The starting design is a 124-residue nanobody that sits against a largely helical surface of its target, the phage tail assembly chaperone protein TAC. CDR3 supplies much of the contact, with help from the other two CDR loops and the framework.

The target sequence is: MQILKISIPELDKKPFQVPTSNKNVKEMYRYQLAVATLTNNITDENYAEQSLKLMDTSFDYLKDVLKLTDKQIKIIDEEMDLDGMQKIINKVSARLMGMSEEEADSLDSEETEAGE

The starting nanobody is: QVQLVESGGGLVQAGDSLTLSCAASGRTSSILVMGWFRQHPGKEREFVASIVLSSGSTYYADSVKGRFTISRDDVKNMVYLQMNSLKPEDTAVYYCAAMSRRRIGGLDLLEFYWGQGTQVTVSS

Backbone model:
Amino acid sequence: MQILKISIPELDKKPFQVPTSNKNVKEMYRYQLAVATLTNNITDENYAEQSLKLMDTSFDYLKDVLKLTDKQIKIIDEEMDLDGMQKIINKVSARLMGMSEEEADSLDSEETEAGE
Amino acid sequence: QVQLVESGGGLVQAGDSLTLSCAASGRTSSILVMGWFRQHPGKEREFVASIVLSSGSTYYADSVKGRFTISRDDVKNMVYLQMNSLKPEDTAVYYCAAMSRRRIGGLDLLEFYWGQGTQVTVSS
């Protein structure tokens, strides 16, 4: 079992220690199932409700995998927007799937094919 | 958007080798990582191996390291799992997986796609 070092300087000067345990891989799967369910059900009428559920699920995922403190949760909640939070989620997920930290960081540098 | 089809499973004896294949089709240019997971009877799926398509970097679960090798054919959009020195503990349904980038509702999401699975049975 490898222990990943994941740098998220907005939350902590020190890299997070994330084991590639079955527990953390399962948390990533649970998050992905919730995303698929929520995004398949989004309409103009329920957009706010579904967005709140996705945000709650996203916090649960990050809190469980990164073992976030209350202070770090507050930083995400009060000092970031959805795009910033999503970039953290993408980095954690990519790292758990085997991307190096440099490769995971390049997702932001590639601009994700803006407008795609 | 992405379809995955596994093949190559079967019944073998302990110590045998087997190669699994996974063909990807659809929006394959957005795939960042492909890999293999397995599900033992009555258990949740567990990670086996992955390969990052941009760099060719590979990663393995401890239980298979040194016995299994993941590889790819970029021209055919194929990923392979070479399984050597198979043990009865390797008996499982093996699933191909792909992690793909998708922009949905202004968010840049990573989506996972799964094949239907292929049974590998290793007898004593």

Residues are numbered sequentially along each chain, with no antibody numbering scheme. Every structure and binding outcome here comes from computation, and none has been measured.

The binder's V33, F37, M99 and F112 gather around the target's M97, whose backbone takes a hydrogen bond from the binder's S50. Along CDR3, the binder's L107, L109 and L110 rest on the target's L82, Q86 and N90, respectively. Charged pairs link the binder's E44 to the target's K26, and the binder's R101 to the target's E110. Each round mutates the best design so far and is compared with it.

Round 1 tries V52D in CDR2, and the design ranks worse. The valine lies against the target's M99 and E103, whereas the aspartate variant cannot be placed on the target with confidence. A likely reason is that the mutation removes nonpolar surface beside a methionine and brings a negative charge toward a glutamate.

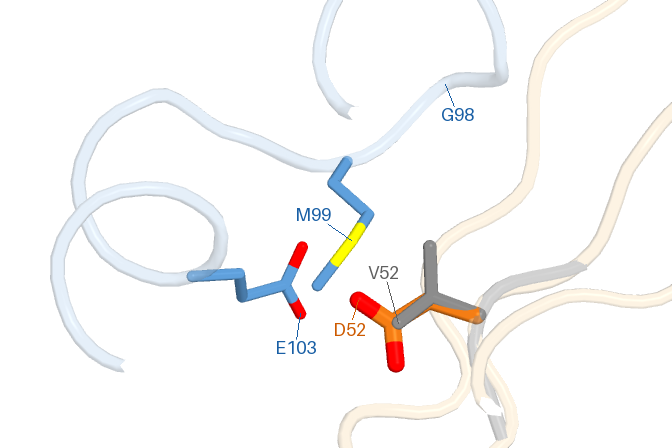
V52D laid onto the earlier design's pose near the target's G98, M99 and E103, with the old side chain gray, the new one orange and target residues blue. In every panel, a dashed line is a polar contact in that particular model; the text follows the consensus of the predictions, so the two can differ.

Round 2 makes V52L, and computed binding goes down. Leucine gives up the valine's contacts and only grazes the target's S106, while the whole nanobody shifts. New contacts appear, including the binder's F47 against the target's G98, but the binder's S50 and S55 lose their hydrogen bonds to the target's M97 and E103. Being hydrophobic is evidently not enough here, and valine's compact shape probably matters too.

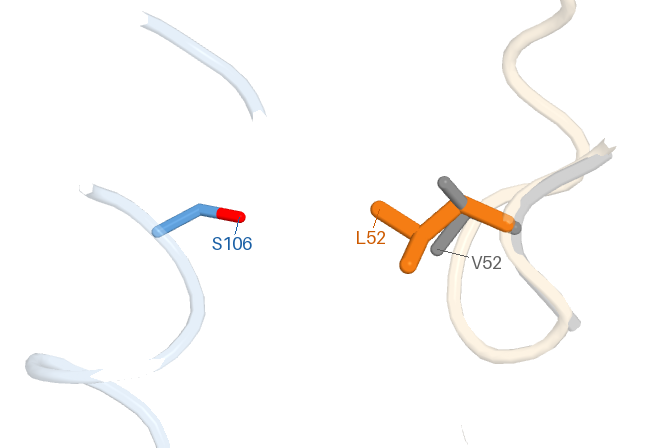
V52L near the target's S106, with the old binder laid onto the new pose.

In round 3, the CDR3 mutation L110T is predicted to destabilize the complex. The leucine leans on the target's N90 while its backbone hydrogen bonds to the target's Q32. With threonine, no reliable pose emerges. A shorter, more polar side chain may be unable to fill the space and steady this stretch of the loop.

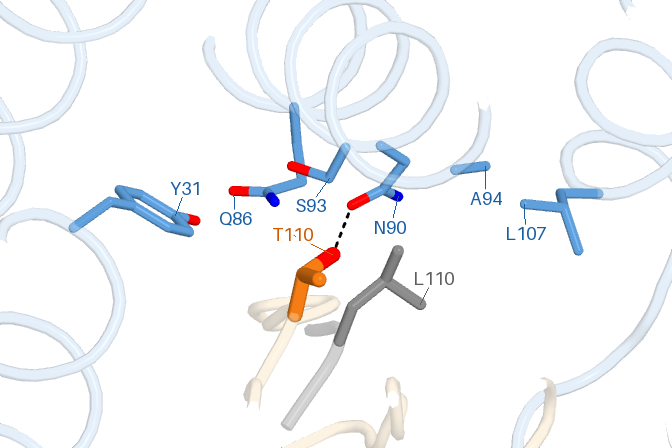
L110T among the target's Q86, N90, S93 and A94.

S50E, the CDR2 mutation of round 4, underperforms in silico. Serine's hydrogen bond to the backbone of the target's M97 disappears, and glutamate makes only glancing contact with M97 and G98. A long, charged side chain seems poorly suited to such a close approach to the target's main chain.

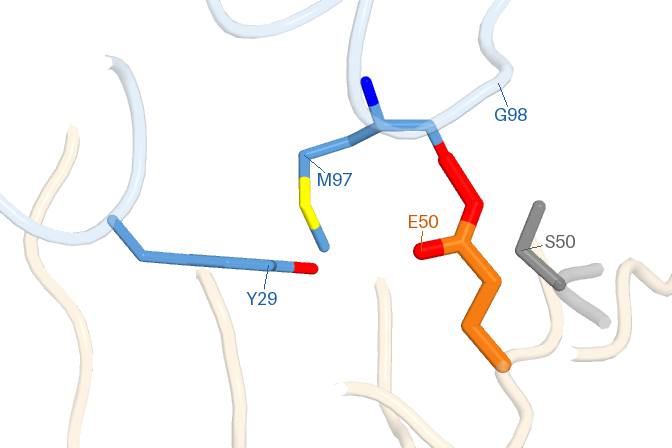
S50E beside the target's Y29, M97 and G98.

Round 5 introduces F112Y in CDR3, and predicted affinity is lower. The phenylalanine nestles against the target's M28, Q32 and M97, but adding a hydroxyl to its ring leaves the binding arrangement uncertain. With methionines close by, that hydroxyl may lack both room and a hydrogen bonding partner.

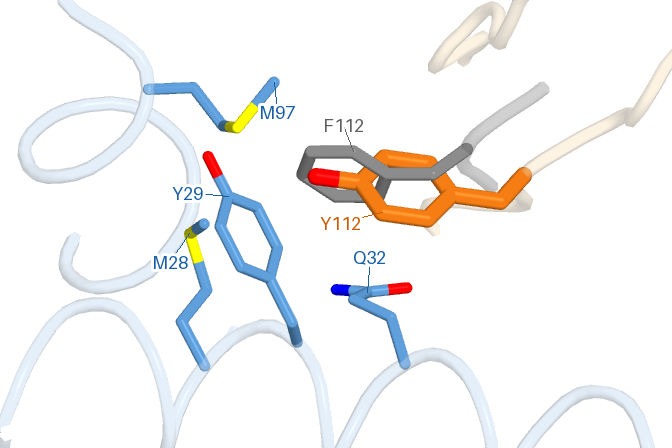
F112Y among the target's M28, Y29, Q32 and M97.

With S50T in round 6, the ranking is essentially unchanged. Threonine makes the same hydrogen bond to the backbone of the target's M97 that serine does. Its extra methyl group appears to be tolerated without adding anything, and the best design so far keeps serine.

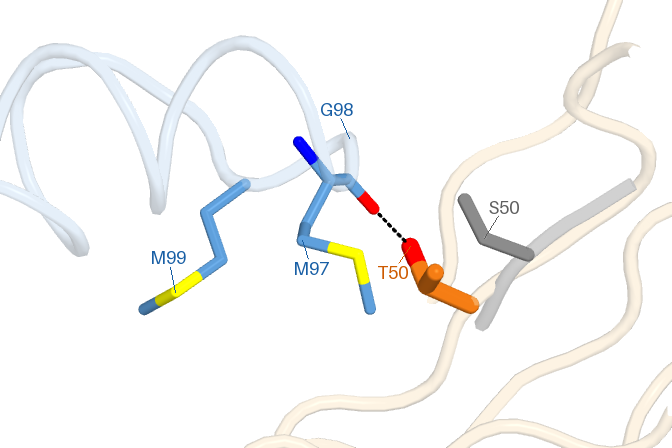
S50T beside the target's M97, G98 and M99.

Round 7 tests S55D in CDR2, which ranks worse. Serine hydrogen bonds to the target's E103, while aspartate places a negative charge close to that same glutamate. Trading a hydrogen bond donor for a repelling charge is the natural explanation.

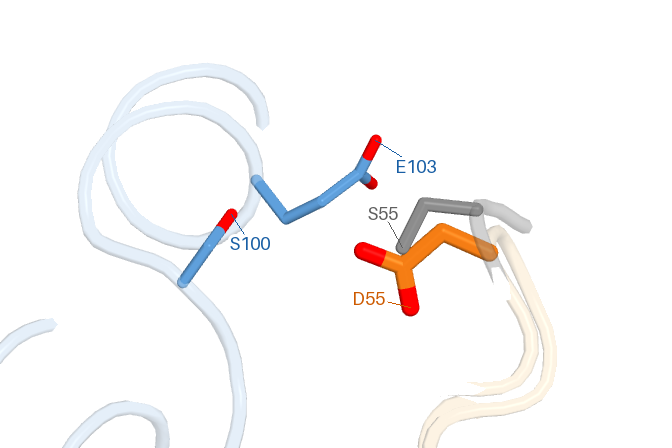
S55D near the target's S100 and E103.

In round 8 the binder takes L107A in CDR3, and computed binding drops. The original side chain meets the target's L82 in a hydrophobic contact between leucines. Alanine probably cannot reach across that gap, and the prediction no longer settles on a trustworthy pose.

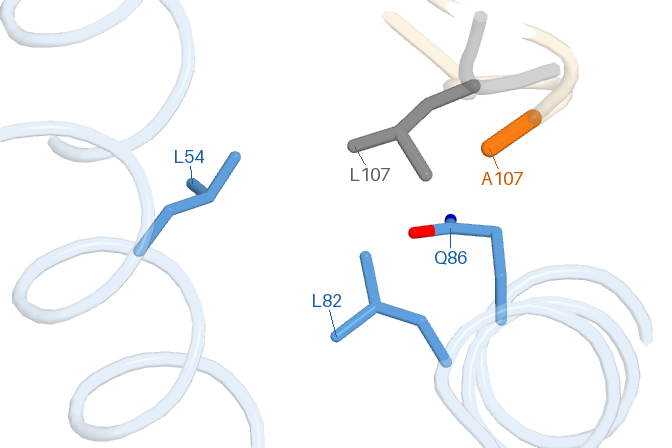
L107A near the target's L54, L82 and Q86.

Round 9 brings R27M to CDR1, and the design performs about the same in silico. Neither arginine nor methionine keeps a steady contact with the target, so removing the charge has little to act on at the interface. The mutation is not carried forward.

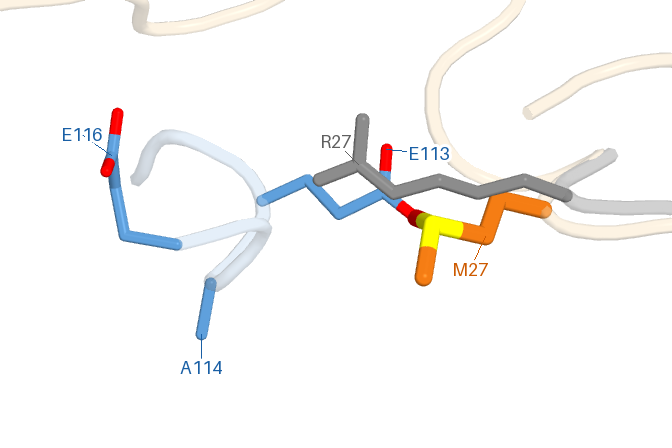
R27M with the target's E113, A114 and E116.

Round 10 returns to CDR3 with L107N, which is predicted to destabilize the complex. Where leucine rests on the target's L82, asparagine yields no dependable placement of the nanobody. It is closer to leucine in size than alanine is, but it is polar. Together, the two mutations suggest that this position needs both reach and hydrophobic character.

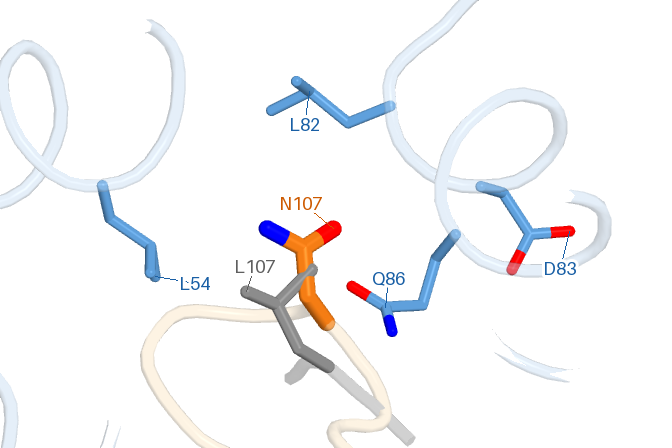
L107N near the target's L54, L82, D83 and Q86.

For L110Y in round 11, predicted affinity falls. The starting leucine has its backbone bond to the target's Q32 and its side chain against N90, but the tyrosine variant's position is too uncertain to read contacts from. Since both a smaller and a larger replacement do worse, and both carry a hydroxyl, the site appears to prefer a medium-sized, nonpolar side chain.

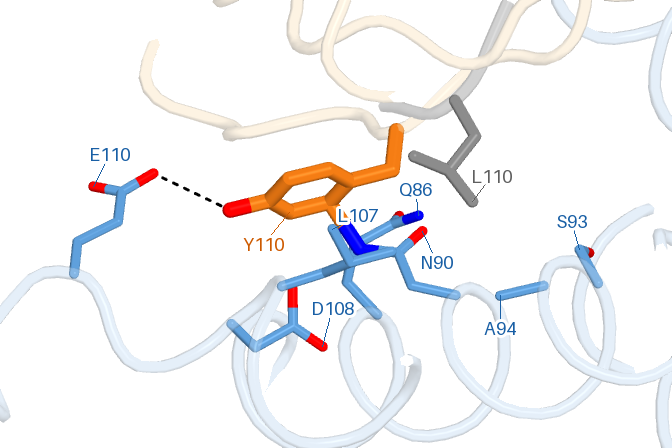
L110Y with target residues including Q86, N90, S93 and A94.

Round 12 makes R101K in CDR3, and computed binding holds level. Arginine forms a salt bridge with the target's E110, lies against the target's L107 and hydrogen bonds to that leucine's backbone. Lysine keeps only the salt bridge, which hints that the positive charge may matter more than arginine's extra contacts. Arginine stays in the design.

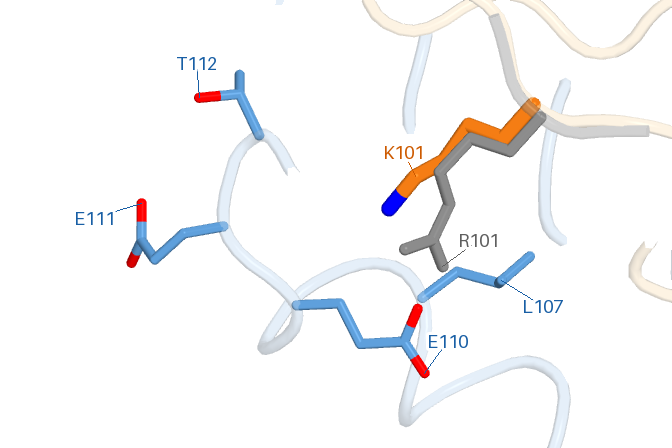
R101K near the target's L107, E110, E111 and T112.

S50Q underperforms in silico in round 13. Glutamine preserves serine's hydrogen bond to the backbone of the target's M97 and even adds packing against that residue, so the contacts alone do not explain the result. Size is a plausible factor: serine and threonine are short, while glutamate and glutamine both reach farther and both rank worse.

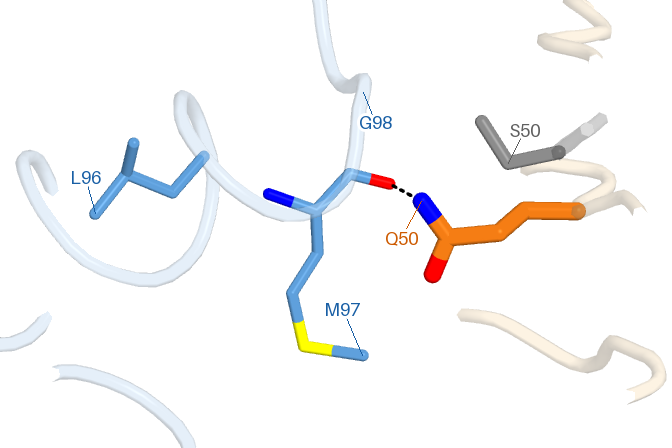
S50Q beside the target's L96, M97 and G98.

Round 14 tries R27Y, with no real change in predicted affinity. Like arginine and methionine, tyrosine finds no lasting partner on the target. This CDR1 position seems indifferent to quite varied chemistry, and the arginine remains.

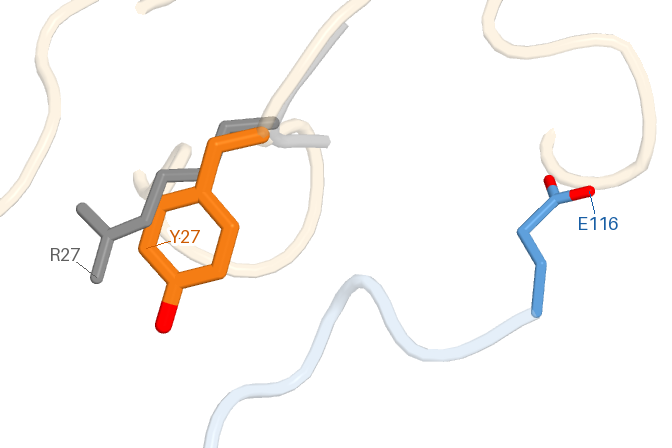
R27Y with the target's E116.

In round 15, R103E reverses a charge in CDR3 and ranks about the same. Neither side chain engages the target consistently. Elsewhere, the binder's E111 comes to rest on the target's V35, but that brings no clear gain. The best design so far is still the starting nanobody.

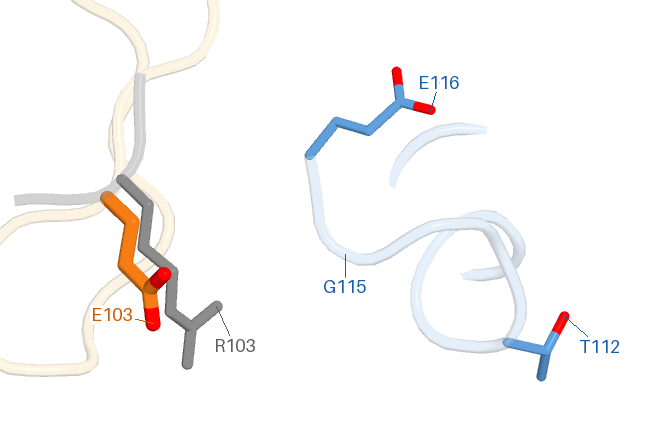
R103E with the target's T112, G115 and E116.

Round 16 reverses another CDR3 charge with D108R, and computed binding goes up. The binder's aspartate contributes a backbone hydrogen bond to the target's N90. Arginine keeps that bond and adds a salt bridge to the target's D83, while the framework's R45 gains a contact with the target's Y29. The new arginine also comes close to the target's positively charged K87, but the pairing with D83 seems to outweigh any repulsion. D108R is carried forward.

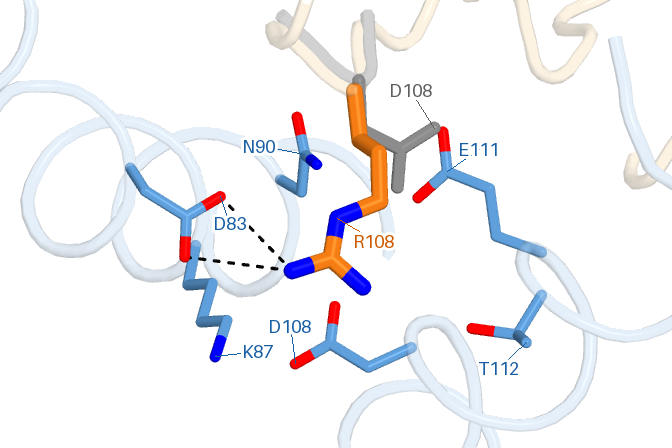
D108R near the target's D83, K87 and N90.

Round 17 adds F112L to that design, and the mutation is predicted to stabilize the complex. Phenylalanine touches the target's M28, Q32 and M97. Leucine lets go of the methionines, stays against Q32 and gains a backbone hydrogen bond to it. Nearby, the binder's M99 moves from the target's A94 to S93, and in CDR2, V52 and S54 lose contacts with the target's G98 and E103.

Given that tyrosine does worse here, a reasonable reading is that space is tight and a smaller nonpolar side chain lets the loop's backbone settle against the target's Q32. The best design so far now carries D108R and F112L.

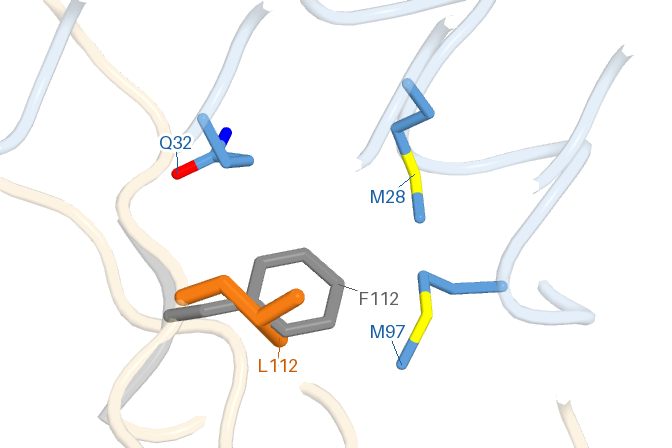
F112L among the target's M28, Q32 and M97.

In round 18, the CDR3 mutation M99L outperforms that design in silico. The binder's methionine lies against the target's S93 and M97, while leucine keeps only the contact with M97. No new interaction accounts for the gain. Leucine is shorter and less flexible, so it may fit more neatly or give up less freedom on binding. The mutation is kept.

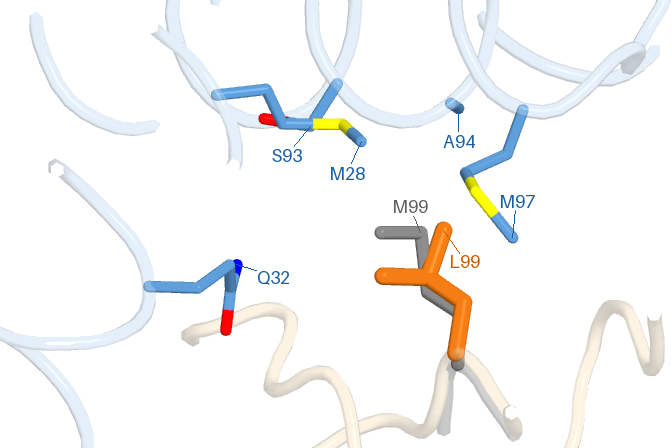
M99L with the target's M28, Q32, S93, A94 and M97.

The overall best design combines M99L, D108R and F112L, all in CDR3. It ranks far better than the starting nanobody, and its interface is predicted with confidence.

Its sequence is: QVQLVESGGGLVQAGDSLTLSCAASGRTSSILVMGWFRQHPGKEREFVASIVLSSGSTYYADSVKGRFTISRDDVKNMVYLQMNSLKPEDTAVYYCAALSRRRIGGLRLLELYWGQGTQVTVSS

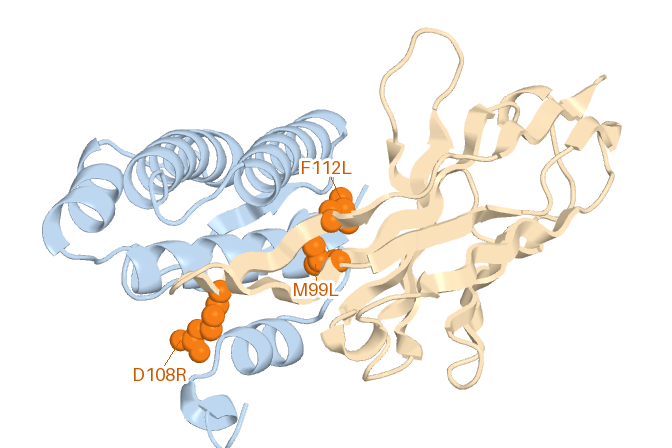
The whole final complex, with the target pale blue, the binder pale orange and the side chains that differ from the start as orange spheres.

For this target, the predictions favor a closely fitted, nonpolar surface around its M97, supplied by the binder's V33, F37 and L99. In CDR2, they favor a short hydroxyl side chain at position 50 to bond to that methionine's backbone, a compact valine at 52 beside the target's G98 and M99, and a hydrogen bond donor such as serine at 55 for the target's E103.

In CDR3, the predictions favor leucines at 110 and 112, whose backbones bond to the target's Q32, and arginine at 108 to pair with the target's D83. Either arginine or lysine serves at 101. Leucine is also preferred at the binder's position 107, although its early contact with the target's L82 is not a steady feature of the final model.

The choices to avoid are acidic residues at the binder's positions 50, 52 and 55, longer side chains at 50 and 52, small or polar replacements at 107 and 110, and tyrosine at 110 or 112. The mutations tried at positions 27 and 103, which have no steady hold on the target, make little difference to computed binding.